Engineer: The target is the tRNA threonylcarbamoyladenosine biosynthesis protein TsaE from Gemmatimonadota.

Target sequence: MPVAELTRDELVAWGRALGGRATGGAVITLSGDLGAGKTTLVQAIAAGLGVRDDVTSPTYGIAHRYESPRGPIWHFDLYRLRSAAELPQVGLDDALRSGGVVLIEWPEVAESSLPPSRVALRLEHMPGDVAKRRLHWTGAEA

Starting antibody Fv: VH: QVQLQQSGPGLVKPSGTLSLTCAVSGASITSRYILSWVRQSPGRGLEWIGGIGLYESPHYSPSLKSRVTMSVDQPKNQFSLHLTSVTAADTAVYYCAREEGRDEYWGQGTLVTVSS VL: DIQLTQSPSSLSVSVGDRVTITCRASQAIFLNLAWYQQKPGKAPKLLLYAYGILQSGVPSRFSGSGSGTDFTLTISSLQPEDFATYYCQHLGDVSFFGGGTKVEIK

Analyst: Every structure and binding outcome here is predicted, not measured.

Engineer: Numbering each chain sequentially, with H: for heavy, L: for light and no prefix for the target, what do H:I34L, L:F30S and L:D93Q do?

Analyst: Together they are predicted to impair binding severely. In the starting design, H:I34 in CDR-H1 rests against Y60 and Y79, L:F30 in CDR-L1 against A63, and L:D93 in CDR-L3 against T56. The mutant has no reliable pose, so its contacts cannot explain the loss.

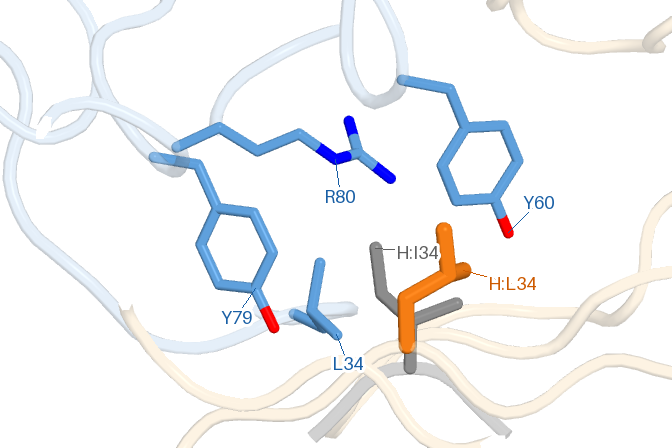
H:I34L near target Y60 and Y79, with the mutant overlaid on the earlier pose, the old side chain gray, the new one orange and target residues blue. Each close-up shows one of several predicted models, with close polar atoms joined by dashes; the text goes by what most predictions agree on, which may be fewer bonds.

Engineer: What about L:F30L with L:L31S, both in CDR-L1?

Analyst: This pair is predicted to improve binding and becomes the working design. L:L30 keeps the contact with A63 and adds H64, while L:S31 gives up I62 but stays against V90. In CDR-L2, L:A50 gains a backbone hydrogen bond to Q89, and L:Y51 packs there too. Smaller side chains may let the light chain settle closer.

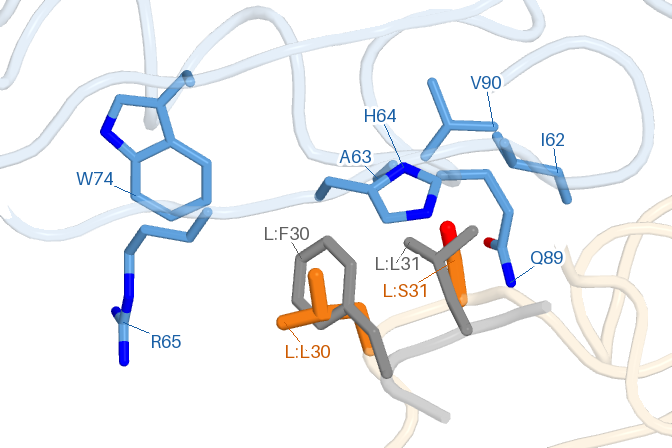
L:F30L and L:L31S beside target I62, A63, H64 and V90.

Engineer: And L:A50G, L:L91I and L:D93S?

Analyst: They are predicted to impair binding greatly. In the working design, L:A50 bonds to Q89, L:L91 in CDR-L3 grazes Y60 and G61, and L:D93 meets T56. Glycine could loosen CDR-L2, but without a dependable model of the complex, the cause stays open.

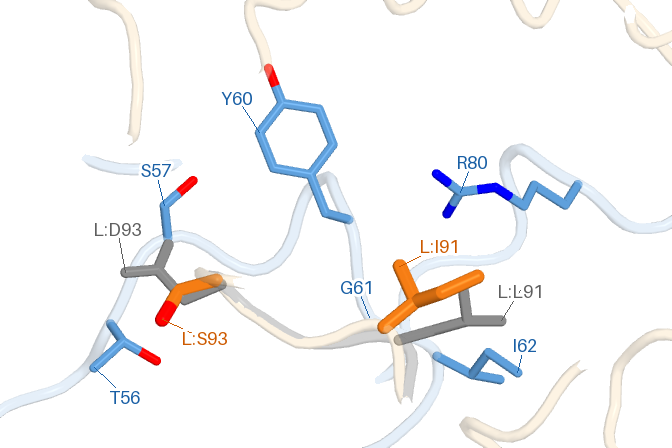
L:D93S and L:L91I near target T56, Y60 and G61, with the mutant overlaid on the earlier pose.

Engineer: How do H:G53N and H:Y55D in CDR-H2 fare with L:G92Q in CDR-L3?

Analyst: The mutant is predicted to impair binding. Each position goes from a glancing contact to a hydrogen bond: H:N53 with T59, H:D55 with the G35 backbone, and L:Q92 with H64. However, the salt bridges from H:R102 to E86 and H:D103 to R82 disappear, as does L:Y49's packing on I62. The new bonds apparently do not make up for that.

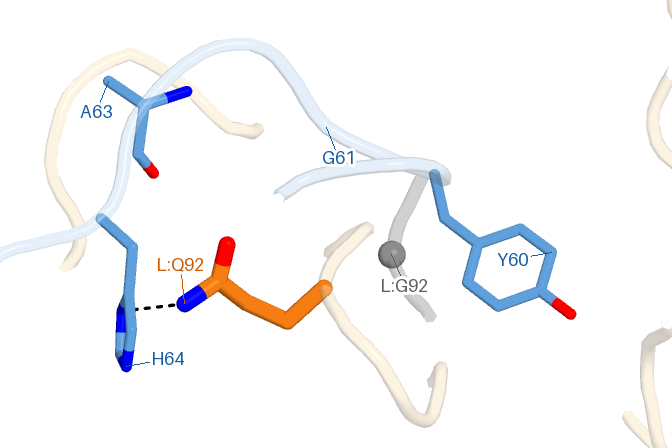
L:G92Q beside target Y60, G61 and H64.

Engineer: What happens with H:I34V, H:D103N and L:I53V?

Analyst: These are predicted to impair binding sharply. The valines keep the isoleucines' partners, T59 and Y60 for H:V34, and E86 and Q89 for L:V53. Neutral H:N103 in CDR-H3 loses the salt bridge to R82, and the hydrogen bonds from L:A50 to Q89 and L:S56 to R82 also go. The blame cannot be assigned to any single change.

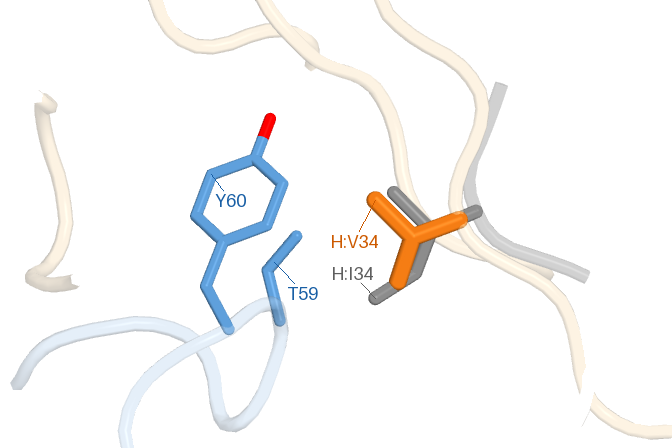
H:I34V by target T59 and Y60, with the old binder overlaid on the new pose.

Engineer: And H:R32K in CDR-H1 with L:S95R in CDR-L3?

Analyst: They are predicted to improve binding, and both enter the working design. H:R32 had a backbone hydrogen bond to Y79 and lay against W106. The lysine packs on L34, Y79 and W106 and forms a salt bridge with D77, suiting a greasy patch with an acid beside it. L:S95 had no consistent partner, whereas L:R95 packs on Y60 and bonds to its backbone, despite the like charge of R80 nearby. Either change could be responsible.

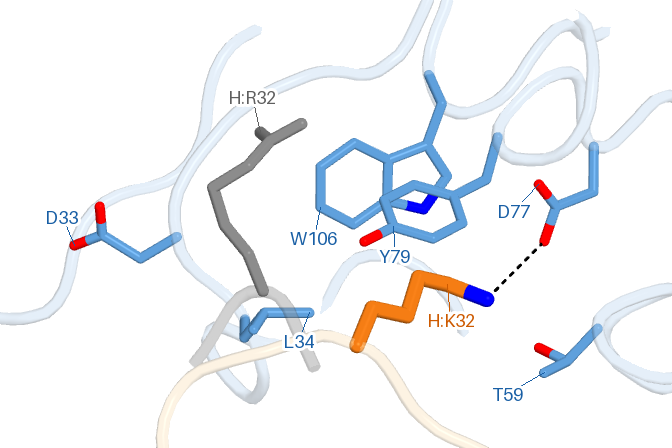
H:R32K among target L34, D77, Y79 and W106.

Engineer: What about tyrosines, as H:K32Y, H:E99Y and L:S31Y?

Analyst: The combination is predicted to impair binding heavily. H:Y32 touches L34 and T59 but loses the D77 salt bridge. H:Y99 in CDR-H3 trades its salt bridge with R80 for packing on Y60, which H:W48 and H:H59 no longer touch. L:Y31 bonds to D94 instead of the V90 backbone. Added ring surface seems a poor substitute for paired charges.

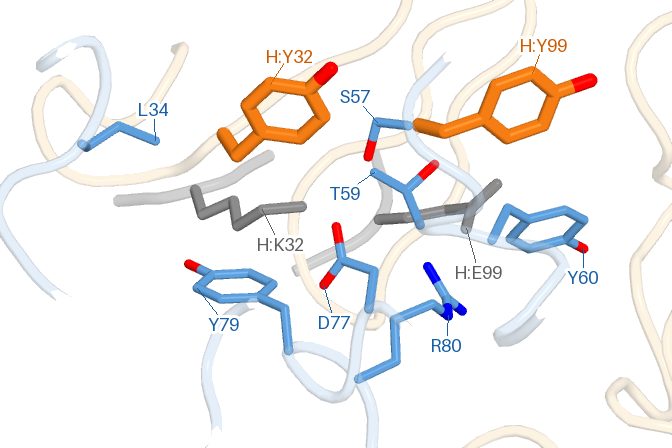
H:K32Y and H:E99Y near target Y60, D77 and R80.

Engineer: How does L:L30W do with the framework change L:Y49F?

Analyst: This mutant is predicted to impair binding markedly. L:L30 lay against A63, H64 and W74, whereas the tryptophan reaches only R65, perhaps being too large for that spot. L:F49 keeps I62 and R80 and adds L81. Over on the heavy chain, H:K32 loses L34, D77 and Y79, suggesting that the whole antibody shifts.

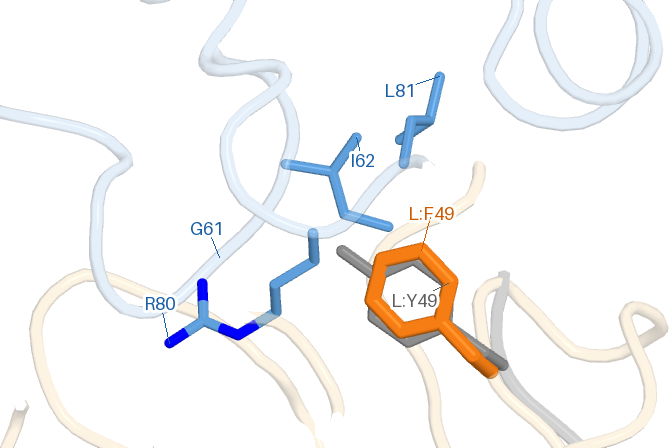
L:Y49F beside target I62, R80 and L81.

Engineer: And H:R102H, L:L30Y and L:S31Y?

Analyst: They are predicted to impair binding drastically. H:R102 in CDR-H3 bonds to the R80 backbone, packs on R80 and R82, and pairs with E86. Histidine is shorter and mostly neutral, so it is unlikely to do all that, and the tyrosines may crowd CDR-L1 near A63 and V90. No trustworthy pose emerges to check either idea.

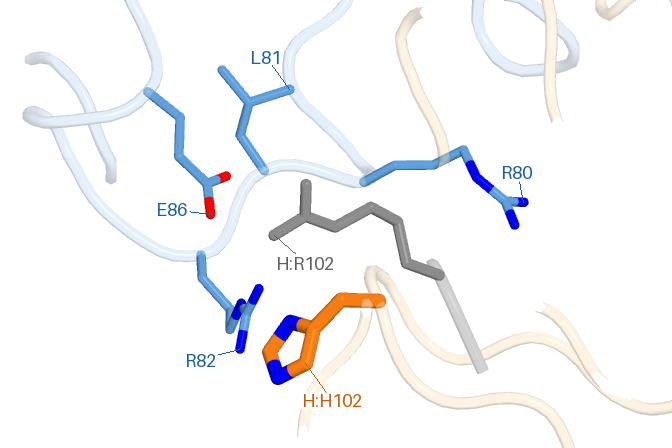
H:R102H with target R80, R82 and E86.

Engineer: What comes of H:I52F, H:D103F and L:L91S?

Analyst: The set is predicted to impair binding by a wide margin. H:I52 in CDR-H2 had a backbone hydrogen bond to Y60, and H:D103 paired with R82, but neither phenylalanine finds a lasting partner. L:S91 sits more closely against Y60 than the leucine did, yet H:R102 loses E86 and L:Y49 loses I62. The damage seems to spread beyond the changed positions.

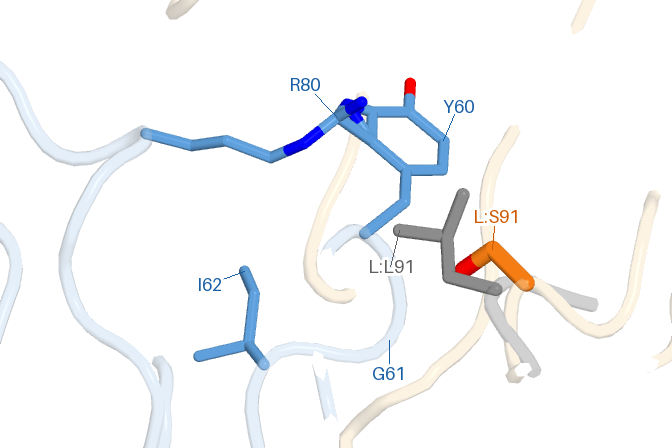
L:L91S near target Y60, G61 and I62.

Engineer: What about H:S31G in CDR-H1, H:G101R in CDR-H3 and L:I53L in CDR-L2?

Analyst: These are predicted to improve binding, giving a new working design. H:G31 only brushes L34, as the serine did, and L:L53 keeps E86 and Q89. H:G101 had a backbone bond to R80, while the arginine packs on Y79 and bonds to its backbone. H:E99 also gains packing on R80. The arginine is a plausible contributor, though never tested alone. H:D103's salt bridge to R82 is lost, so that pairing appears dispensable.

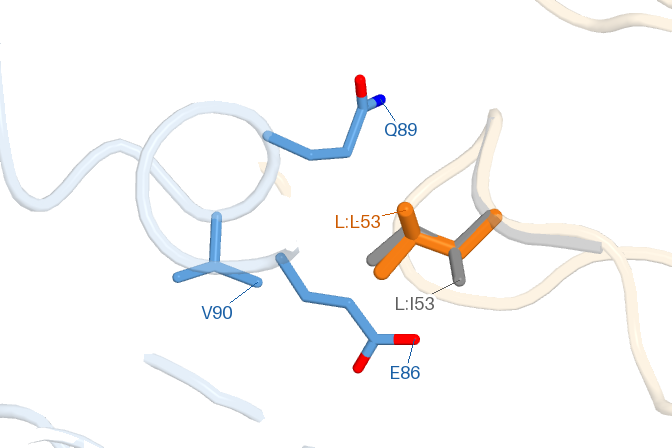
L:I53L against target E86, Q89 and V90.

Engineer: And L:A50L with L:D93Q?

Analyst: The pair is predicted to impair binding. L:L50 keeps the backbone bond to Q89 and adds packing on I62 and Q89, while L:Q93 keeps the hydrogen bond to T56 and packs there too. But L:S31's bond moves from the V90 backbone to that of Q89, H:R102 stops packing on R80, and L:L30 leaves R65. The extra bulk may nudge other contacts out of place.

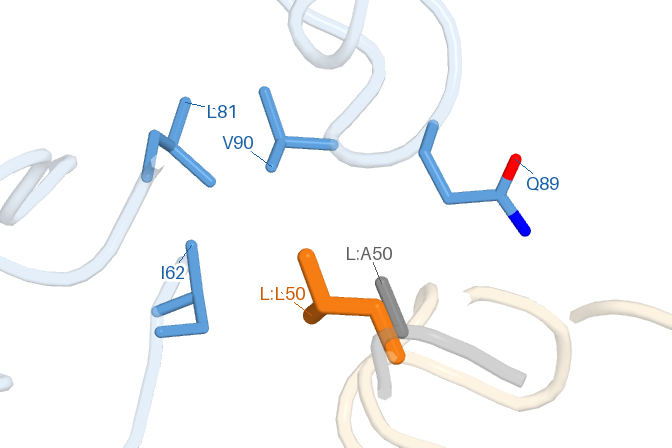
L:A50L beside target I62 and Q89.

Engineer: How do L:N32F in CDR-L1 and L:G92D fare?

Analyst: They are predicted to impair binding strongly. L:N32 hydrogen-bonds to the backbone of I62 and A63, which a phenylalanine side chain cannot do, and the ring lies on I62 and V90 instead. L:D92 makes little more contact than the glycine, and L:S31 loses its bond to V90. This stretch of target backbone probably needs a polar partner.

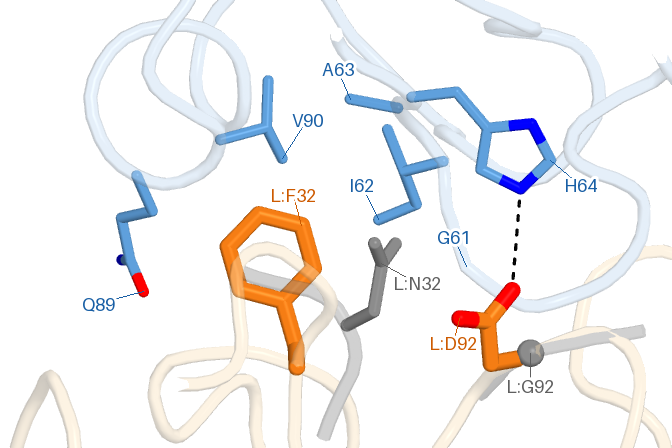
L:N32F and L:G92D near target I62, A63, H64 and V90.

Engineer: What about H:I34L with L:D93Y?

Analyst: This combination is predicted to impair binding. H:L34 still meets Y60, and L:Y93 swaps the hydrogen bond to T56 for packing on T56 and Y60. Meanwhile Y60 loses its packing with H:W48 and its hydrogen bonds to the backbone of H:G51 and H:I52. Either change might disturb how that ring is seated.

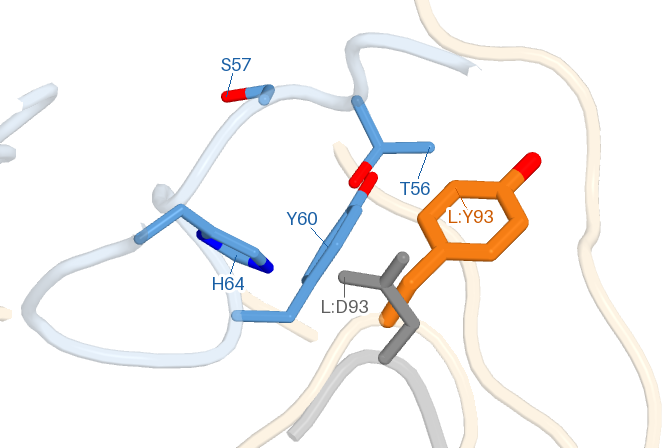
L:D93Y by target T56 and Y60.

Engineer: And L:L30F with L:S31N?

Analyst: They are predicted to impair binding substantially. The restored phenylalanine keeps A63 and W74 but exchanges H64 and R65 for F76 and G91. L:N31 retains the bond to the V90 backbone and adds one to Q89. These contacts do not explain so large a drop, though it fits a preference for smaller residues here.

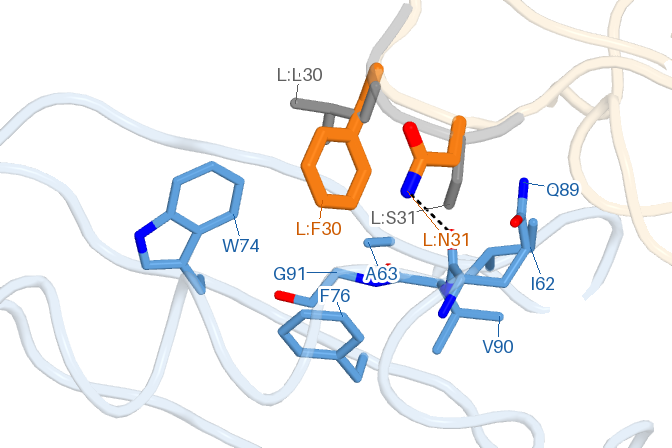
L:L30F and L:S31N among target A63, W74, F76, Q89 and V90.

Engineer: Which design is best overall?

Analyst: The working design, carrying H:S31G, H:R32K, H:G101R, L:F30L, L:L31S, L:I53L and L:S95R. It is predicted to bind far better than the start, with a confidently modelled interface.

Final sequences: VH: QVQLQQSGPGLVKPSGTLSLTCAVSGASITGKYILSWVRQSPGRGLEWIGGIGLYESPHYSPSLKSRVTMSVDQPKNQFSLHLTSVTAADTAVYYCAREERRDEYWGQGTLVTVSS VL: DIQLTQSPSSLSVSVGDRVTITCRASQAILSNLAWYQQKPGKAPKLLLYAYGLLQSGVPSRFSGSGSGTDFTLTISSLQPEDFATYYCQHLGDVRFFGGGTKVEIK

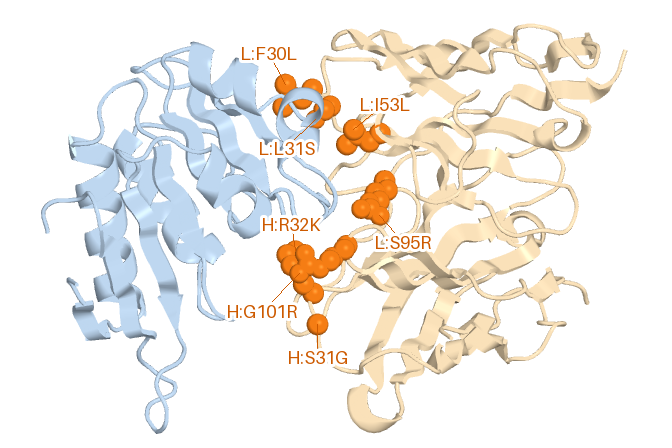
The final complex, with the target pale blue, the binder pale orange and side chains that differ from the start as orange spheres.

Engineer: What does this target want from a binder?

Analyst: The predictions favor enclosing Y60 with H:I34, H:W48, H:H59 and L:R95, with hydrogen bonds from the backbone of H:G51 and H:I52. Around Y79 they favor long, charged side chains: H:K32 for D77, H:E99 for R80, H:R101 for Y79 itself and H:R102 for E86. On the light chain, they favor leucine at L:30 against A63 and W74, small polar L:S31 and L:N32 for the backbone of V90, I62 and A63, and compact L:A50 beside Q89.

They disfavor aromatics at L:30 to L:32, replacing the charges at H:32, H:99 or H:102, and new contacts that come at the expense of those around Y60, I62 and R80. Since changes always come in groups, each preference for a single position remains an inference.